Supplementary Note: Sequential swaps in a nanobody against a DUF1488 domain-containing protein

The target was a DUF1488 domain-containing protein from Methylobacteriaceae; the sequence used may be one domain of it.

Target sequence: MSETIQDDFARYTFTVYPPPVPGLPWLSVCIGPDGYVLDSEAFATQAEAMTVTQKAQEVLLASIVRKCRRPADALMH

Starting nanobody, numbered sequentially along the chain, as is the target: QVQLVESGGGLVQVGGSLRLSCVVSGSSRFPFLIGWYRQAPGKRREMVADIFFNGDASYAGSVKGRFTISRDNAKKTSYLQMNNVKPEDTGVYYCRLEMFREYWGQGTQVTVSS

A model of the two together, with the target as the first chain:
């Protein structure tokens, strides 16, 4: 169970890119298992980009865990 | 920039069916997780169903076996098929996506009449 969760989670890549020049935004990017960008978002500061990216990882992990704990396993018992 | 527009709500008789749609626009990004929530008058907004980019879906116990969530990634649309509706399914249905930012639609009313 935990190895399956870790394997699923590891298929996603989260990266925070600094601005290429001063004045441009920070960029958070999530790449999915198929290699395509699933989402990207621009932020004014590093702190905001880092915080939001950490929260996005937590949301993904929680959703993977919820998939493994579906209520159907408890039916009929 | 990102906008979610729900549609398909309306009046439906007990035991009937209704299909809701949520279209995501304003960006080329594909939503990672799309969820449907509902709120009845005087109650808290509650999760109904959600679906991952890969098609994995989860349901609240109260709707399992009656509702089906799906998504069409090419159209950036999620569907909630509501079958065998009950009076307790009455409420405003919202779609939500959350990844780097949380977005909600404006809601679509579903009213189940006897």

The structures and binding effects reported here are plausible, but all were computed and none was measured.

Trial 1. The starting design served as the first incumbent, and two neighbouring CDR3 residues were changed together: Phe100 to Leu and Arg101 to Leu. The pair was predicted to weaken binding, and the incumbent was kept. In the incumbent, binder Phe100 lay against a broad patch of the target, including strand residues Phe14, Val29 and Cys30 and helix residues Val52, Thr53 and Ala56. Binder Arg101 formed a salt bridge with target Glu41, hydrogen-bonded to the backbone of Ala42 and packed on Phe43. The variant could not be placed reliably on the target, so its own contacts are unknown. Leucine has no charge to offer Glu41, which may have contributed, but the two swaps were not separated.

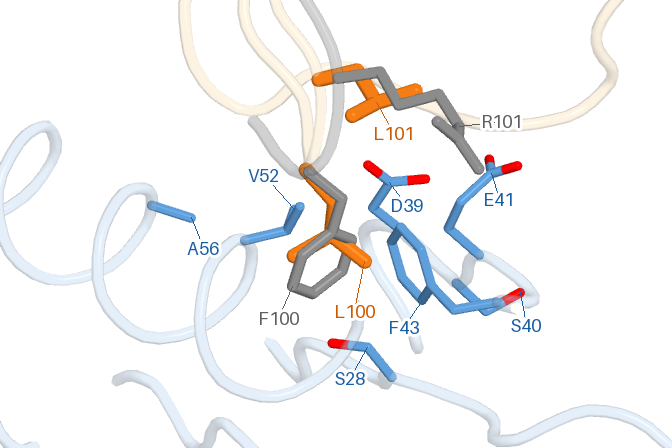
Close-up of Phe100 to Leu and Arg101 to Leu, with the old side chains in gray, the new ones in orange and target residues, among them Asp39, Glu41, Phe43 and Ala56, in blue. Only one of the repeated predictions is pictured each time, with dashes for its possible hydrogen bonds; the description keeps to bonds found in a majority of the models.

Trial 2. Phe32 to His, in CDR1, was combined with Arg101 to Tyr in CDR3. Predicted affinity was about level with that of the incumbent, which stayed in place. Binder Phe32 had rested on target Leu60; His32 instead packed on Leu38 and Asp39, and its side chain hydrogen-bonded to the backbone of Leu38. Tyr101 kept only packing against Glu41, without the salt bridge or the contact with Phe43. Elsewhere, binder Asp50 gained a hydrogen bond to target Ser63, while Met47 and Ser58 came to rest on Arg66. These new contacts may have offset the lost charge pairing, though the model does not show how much each swap contributed.

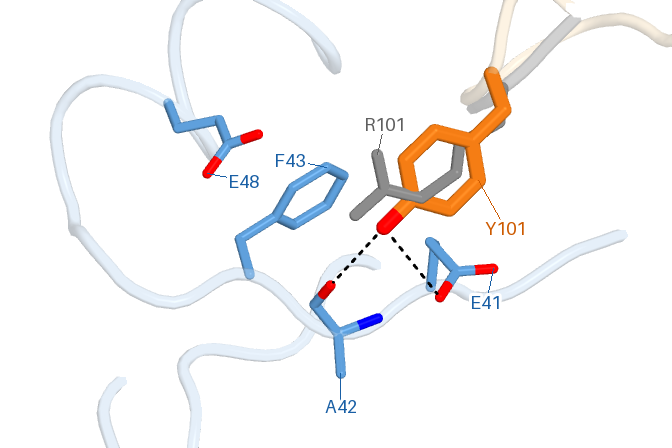
Close-up of Arg101 to Tyr, with target residues Glu41, Ala42, Phe43 and Glu48.

Trial 3. Phe100 to Ser was tested alone. It was predicted to weaken binding, and the incumbent remained. The phenylalanine had covered target residues from both the strands and the neighbouring helix. With serine there, the model gave no dependable placement of the binder, so no replacement contacts can be described. A likely reason is that serine is small and polar, and so poorly suited to fill the space of a large nonpolar ring.

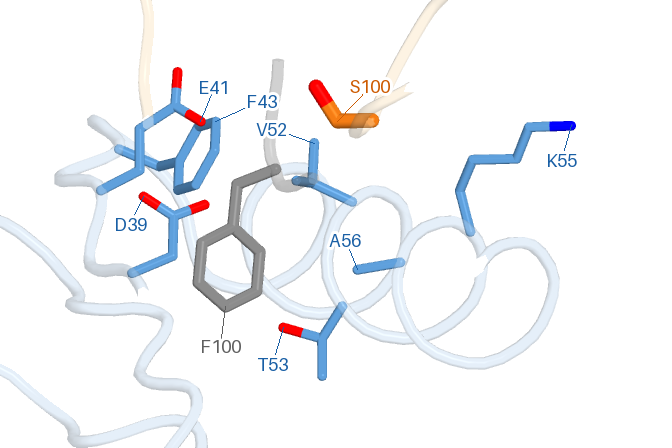
Close-up of Phe100 to Ser, with target residues including Asp39, Phe43, Val52 and Ala56.

Trial 4. Phe53 to Trp, in CDR2, left predicted affinity essentially unchanged, and the incumbent was retained. Phe53 had packed on target Leu38. Trp53 kept that contact and added packing on the loop residues Tyr12, Pro33 and Asp34, along with a hydrogen bond to Tyr12. Nearby, binder Arg29 reached Val37 and Phe32 reached Leu38. The larger aromatic side chain was accommodated and touched more of the target, yet no gain was predicted; the contacts do not explain why.

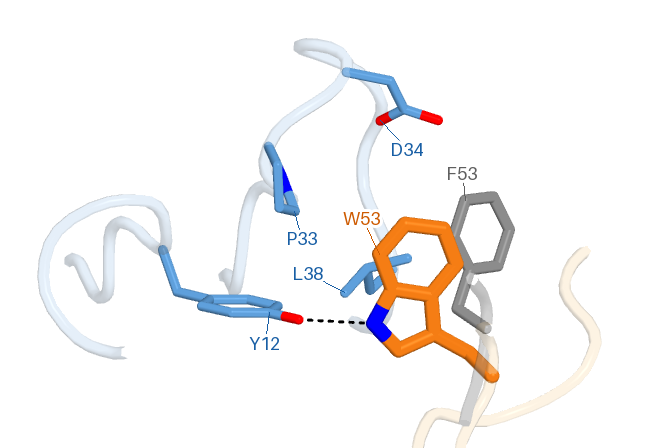
Close-up of Phe53 to Trp, with target residues Tyr12, Pro33, Asp34 and Leu38.

Trial 5. Phe30 to Tyr in CDR1 was paired with Phe100 to Leu in CDR3. Together they were predicted to weaken binding, so the incumbent did not change. Residue 30 had met the target through a backbone-to-backbone hydrogen bond with Leu38, while Phe100 had supplied the broad nonpolar contact described above. The variant's position on the target was too uncertain to show what became of either. Leucine is smaller than phenylalanine and lacks its ring, which may have cost contact at position 100, but the effect of Tyr30 cannot be isolated.

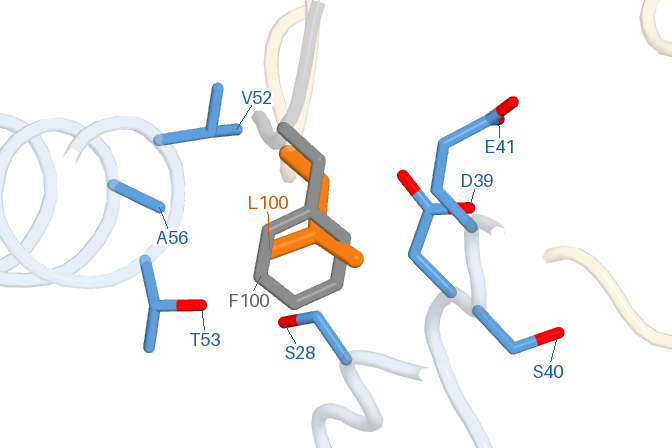
Close-up of Phe100 to Leu, with target residues including Ser28, Asp39, Glu41, Val52 and Ala56.

Trial 6. Asp50 to Ser, in CDR2, and Phe100 to Lys, in CDR3, were made together. Predicted affinity was much lower, and the incumbent stood. Binder Asp50 had formed a salt bridge with target Arg66 on the helix, a pairing that uncharged serine cannot make. Lys100 placed a positive charge where a ring had met Val29, Cys30 and Ala56, among others. Either change could plausibly have done harm. The model found no trustworthy arrangement for the double variant, so the loss cannot be divided between them.

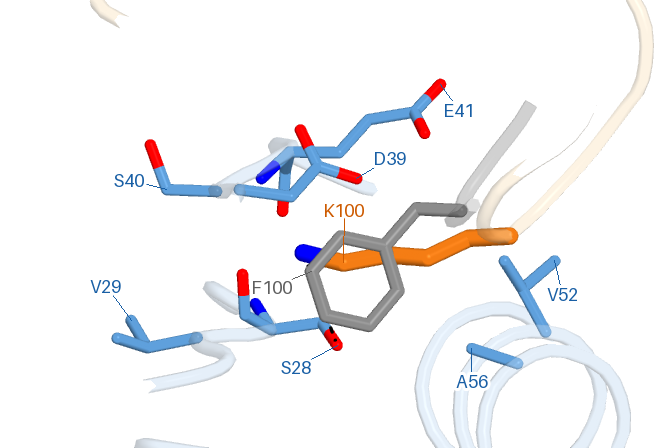
Close-up of Phe100 to Lys, with target residues including Val29, Asp39, Glu41 and Ala56.

Trial 7. Phe100 to Tyr, made alone, gave a predicted affinity close to the incumbent's, and the incumbent was kept. Tyr100 still packed on target Phe14, Ser28, Asp39, Ser40, Glu41, Val52 and Ala56, but no longer on Val29, Cys30 or Thr53. In exchange it formed a hydrogen bond to Ser28, and its side chain made another to the backbone of Cys30. Tyrosine keeps the aromatic ring and adds a polar group, so the new hydrogen bonds may have balanced the lost packing.

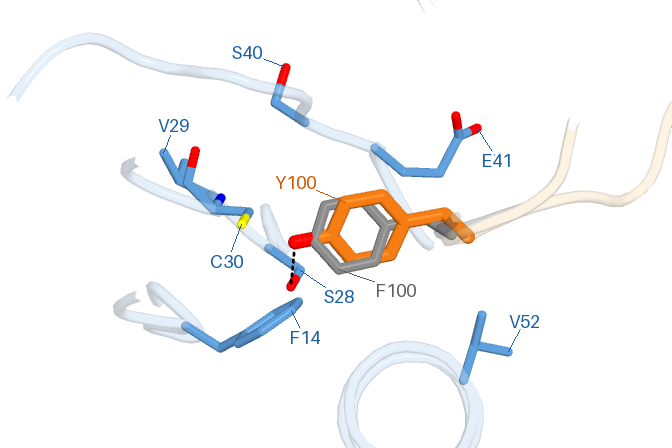
Close-up of Phe100 to Tyr, with target residues including Phe14, Ser28, Cys30 and Val52.

Trial 8. Phe32 to Leu in CDR1 was joined with Phe100 to Ser in CDR3. The combination was predicted to weaken binding and was not carried forward. Phe32 had packed on target Leu60, and Phe100 on the larger strand-and-helix patch. Neither new side chain could be located with any certainty. Ser100 had already lowered predicted affinity by itself, so it may account for much of this result; what Leu32 added is unknown.

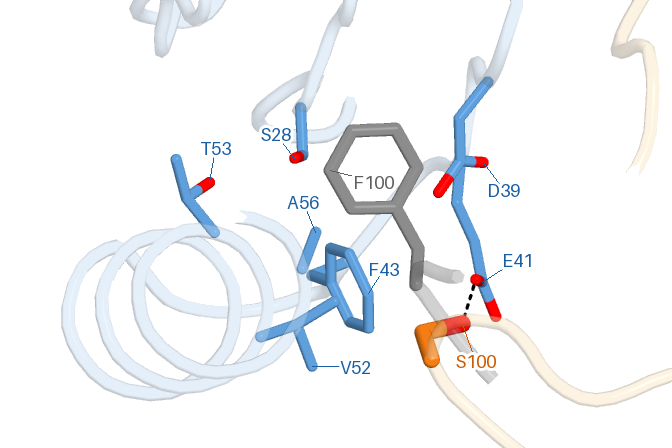
Close-up of Phe100 to Ser, with target residues including Asp39, Phe43, Thr53 and Ala56.

Trial 9. Phe32 to Ser, in CDR1, accompanied Tyr103 to Gly, in CDR3. Predicted affinity was nearly the same as before, and the incumbent held its place. The modelled binder shifted on the target. Ser32 left Leu60, packed on Leu38 and used its side chain to hydrogen-bond to that residue's backbone. Tyr103 had made only a marginal contact with Glu41, and Gly103 made no lasting one. Binder Met47 now packed on Arg66, Ser58 hydrogen-bonded to Arg66, and Asp50 hydrogen-bonded to Ser63. These polar contacts may have compensated for the lost aromatic side chain at position 32.

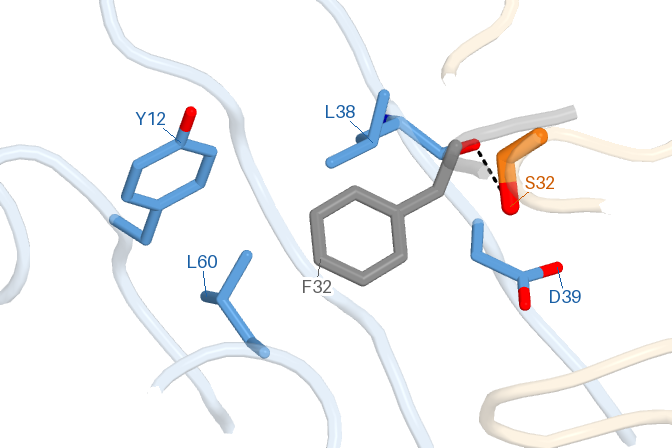
Close-up of Phe32 to Ser, with target residues Tyr12, Leu38, Asp39 and Leu60.

Trial 10. Phe30 to Arg in CDR1 was combined with Phe100 to Ile in CDR3. Predicted affinity was higher, and the double variant became the incumbent. Ile100 kept its packing on Phe14, Ser28, Val29, Cys30, Asp39, Ser40 and Glu41. It gave up Val52, Thr53 and Ala56 on the helix, gained Phe43, and formed a hydrogen bond from its own backbone to Asp39. Arg30 had only a slight contact with Leu38, without the earlier backbone pairing. Met47 also packed on Arg66, and Phe52 on Lys67. Isoleucine is nonpolar and so suited the strand patch, but leucine had fared poorly in other pairings, so hydrophobicity alone cannot be the explanation. The two swaps were not separated.

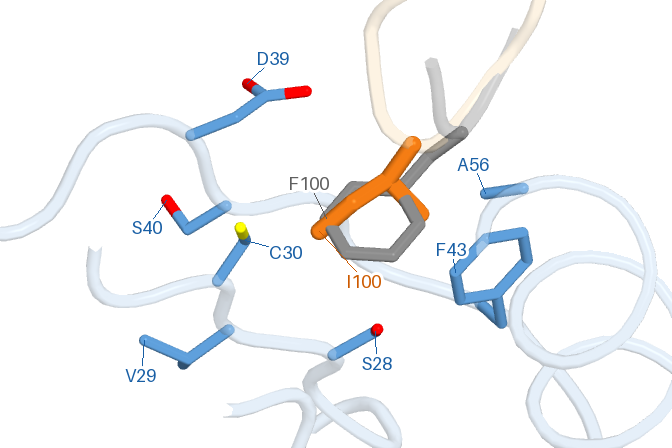
Close-up of Phe100 to Ile, with target residues including Val29, Cys30, Asp39 and Phe43.

Trial 11. Asp56 to Ser, in CDR2, and Tyr103 to Asp, in CDR3, were introduced together. Predicted affinity fell sharply, and the incumbent was unchanged. Binder Asp56 had packed on target Lys67 and formed a salt bridge with it; serine carries no charge to do so. Tyr103 had only grazed Glu41, and aspartate there would bring a negative charge towards another. Both effects are plausible causes, but the modelled complex was too uncertain to show which mattered more.

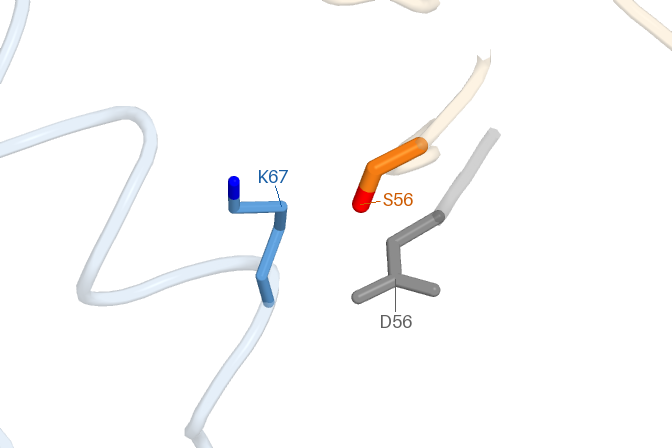
Close-up of Asp56 to Ser, with target residue Lys67.

Trial 12. Arg101 to Gln was a single swap in CDR3. It was predicted to weaken binding severely, and the incumbent remained. Arg101 had by then formed salt bridges with two target glutamates, Glu41 on the strand and Glu48 on the helix, and had packed on Phe43. Glutamine is polar but uncharged, so the loss of both charge pairings is a reasonable explanation. The variant had no dependable placement of its own, so its actual contacts are unknown.

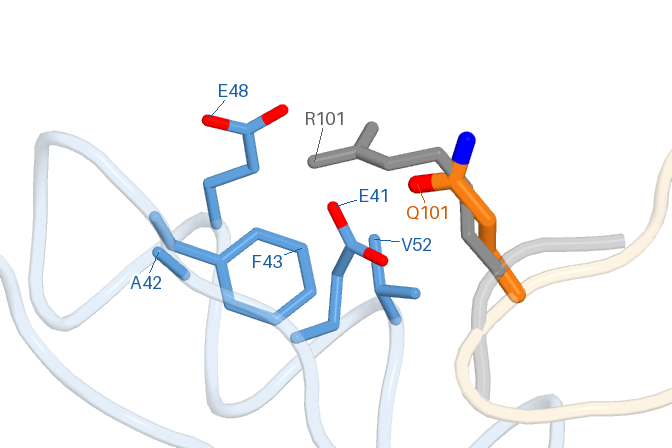
Close-up of Arg101 to Gln, laid onto the earlier design's pose, with target residues including Glu41, Phe43 and Glu48.

Trial 13. Arg96 to Thr, at the start of CDR3, made almost no difference to predicted affinity, and the incumbent was kept. Arg96 had sat near target Lys55, two positive charges close together. Thr96 removed that likely repulsion but made no steady contact of its own, and Ile100 lost its packing on Phe14. The relief and the loss may have cancelled out.

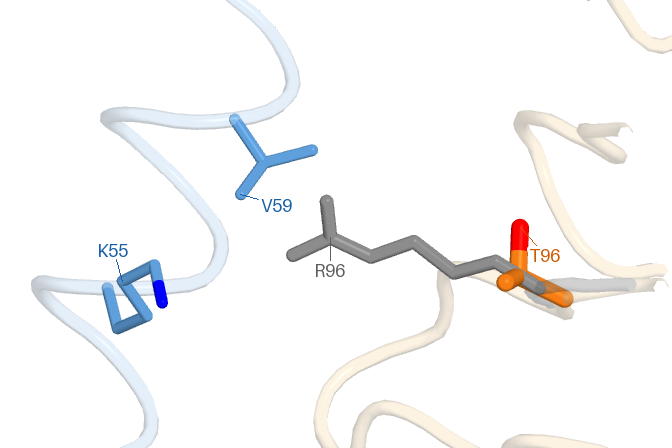
Close-up of Arg96 to Thr, with target residues Lys55 and Val59.

Trial 14. Glu98 to Tyr, also in CDR3, was made alone. It was predicted to strengthen binding and became the incumbent. Both side chains packed on target Val59 in the helix, but tyrosine offers an aromatic surface where glutamate had a charge, probably a better match for a nonpolar neighbour. Contacts also improved in CDR1: Arg30 packed on Leu38 and paired with it backbone to backbone, and Phe32 reached Phe14.

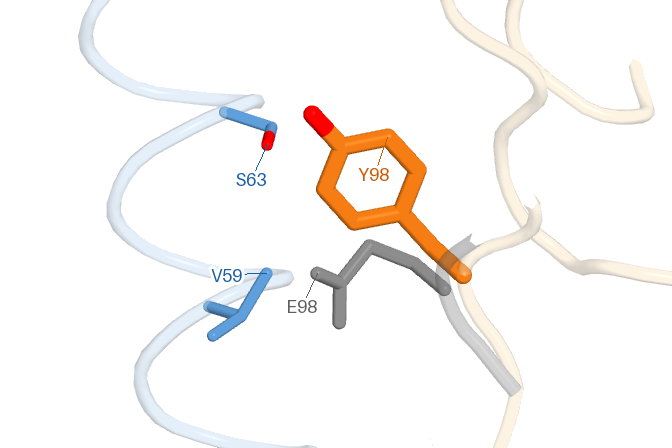
Close-up of Glu98 to Tyr, with target residues Val59 and Ser63.

Trial 15. Ser58 to Tyr, in CDR2, was paired with Met99 to Phe, in CDR3. The result was a higher predicted affinity, and the pair was carried forward as the incumbent. Ser58 had scarcely met Lys67, whereas Tyr58 packed on Arg66. Residue 99 packed on Asp39 both before and after. Met47 lost its contact with Arg66, and binder Asp56 now lay near target Asp8, a like-charge approach that would not be expected to help. The larger side chain at position 58 offers a plausible reason for the gain, but Phe99 was never tested without it.

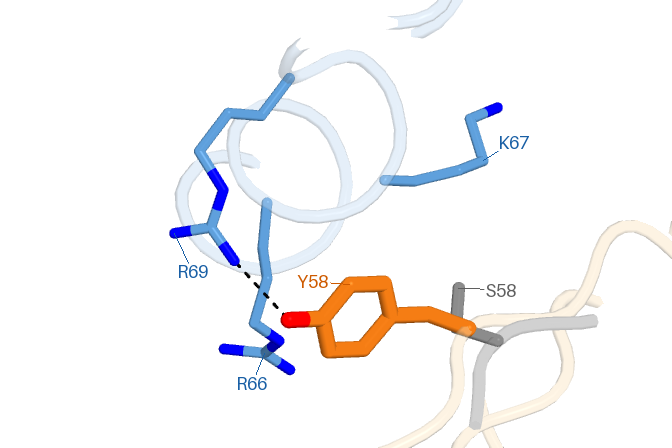
Close-up of Ser58 to Tyr, with target residues Arg66, Lys67 and Arg69.

Trial 16. Two CDR2 swaps, Phe53 to Gly and Asp56 to Asn, were tested together. Predicted affinity was far lower, and the incumbent stayed. Phe53 had packed on target Pro33, Asp34 and Leu38; Gly53, with no side chain, held no steady contact. Asn56 lost the salt bridge with Lys67 and scarcely touched it. In CDR1, Arg29 lost its salt bridge with Glu41, and Arg30 lost both its packing on Leu38 and its backbone pairing there. New contacts from Leu33 to Ser63 and Met47 to Arg66 evidently did not make up for this. The missing ring and the missing charge are both likely contributors.

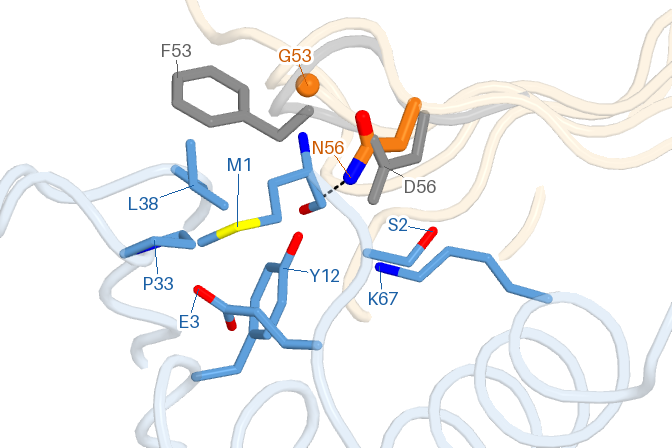
Close-up of Phe53 to Gly and Asp56 to Asn, with target residues including Tyr12, Pro33, Leu38 and Lys67.

Trial 17. Phe32 to Ile in CDR1 was made with Ile100 to Phe in CDR3, the latter restoring the starting residue. Binding was predicted to weaken greatly, and the incumbent was retained. Phe32 had packed on target Tyr12, Phe14, Ala56 and Leu60; Ile32 touched only Leu38. Phe100 recovered the helix contacts with Val52, Thr53 and Ala56 but lost Phe43 and the backbone hydrogen bond to Asp39. Arg30 also lost its contacts with Leu38. Phe99 gained Phe14, Cys30 and Ala56, so the extent of packing alone does not explain the result. The loss of the aromatic ring at position 32 may have contributed.

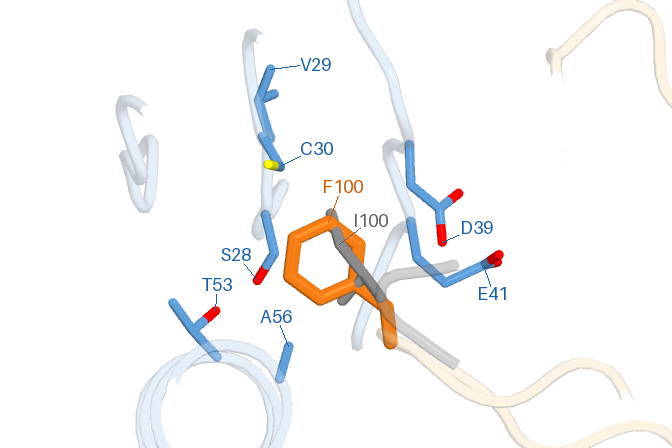
Close-up of Ile100 to Phe, with target residues including Val29, Cys30, Asp39 and Ala56.

Trial 18. Phe32 to Pro, made alone in CDR1, brought a large drop in predicted affinity and left the incumbent in place. The contacts with Tyr12, Phe14, Ala56 and Leu60 all disappeared, and Pro32 packed only on Leu38. Phe53 also lost its contact with Asp34. Proline is smaller and has no aromatic ring, so it probably could not fill the space between the strand and helix residues that phenylalanine had occupied.

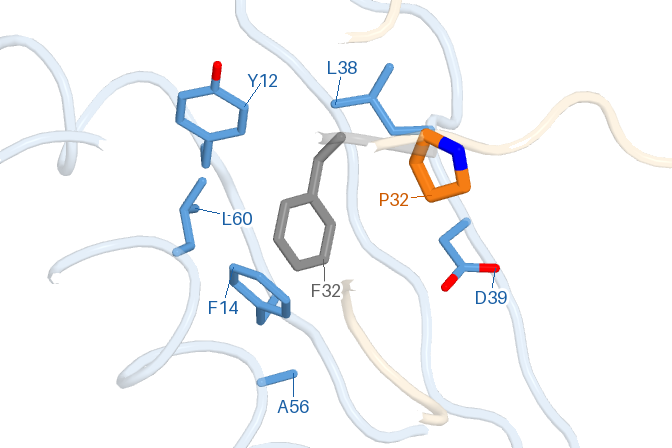
Close-up of Phe32 to Pro, with target residues including Tyr12, Phe14, Leu38 and Leu60.

The best design overall was the incumbent from Trial 15, which differed from the start by Phe30 to Arg, Ser58 to Tyr, Glu98 to Tyr, Met99 to Phe and Phe100 to Ile. Its predicted affinity was far higher than that of the starting nanobody, and its modelled interface was held with moderate confidence.

Best design: QVQLVESGGGLVQVGGSLRLSCVVSGSSRRPFLIGWYRQAPGKRREMVADIFFNGDAYYAGSVKGRFTISRDNAKKTSYLQMNNVKPEDTGVYYCRLYFIREYWGQGTQVTVSS

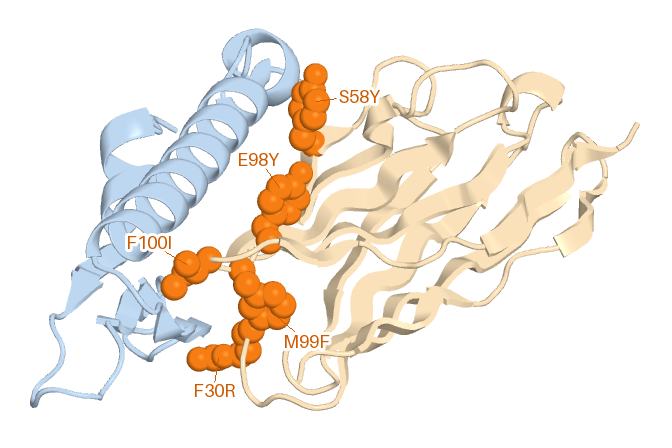
The whole complex of the best design, with the target in pale blue, the binder in pale orange and the side chains that differ from the start as orange spheres.

What this target wants from a binder, as far as the predictions show, is a nonpolar centre flanked by well-placed charges. At position 100, facing the strand patch around Val29 and Cys30, they favored a substantial side chain: isoleucine did well alongside Arg30, and tyrosine matched phenylalanine. Serine was unfavorable there, while leucine and lysine appeared only in losing pairs. At position 32, phenylalanine became important once it bridged Tyr12, Phe14, Ala56 and Leu60, and proline was then a poor substitute; earlier, histidine and serine had been tolerated in combinations. Position 53 accepted either large aromatic residue tried, and glycine there appeared only in a losing pair.

Among the charges, Arg101 is best kept opposite Glu41 and Glu48. Glutamine was strongly disfavored, although tyrosine had passed without loss in an earlier pairing. Aspartates at positions 50 and 56 suit Arg66 and Lys67, and every variant lacking either was predicted to be much weaker, though always with a second swap present. Tyrosine at position 98, against Val59, was favored on its own evidence. Tyr58 with Phe99, and Arg30 with Ile100, were favored only as pairs. The predictions therefore advise against small or charged residues at position 100, against giving up the acidic residues that face Arg66 and Lys67, and against removing the ring at position 32 from the best design.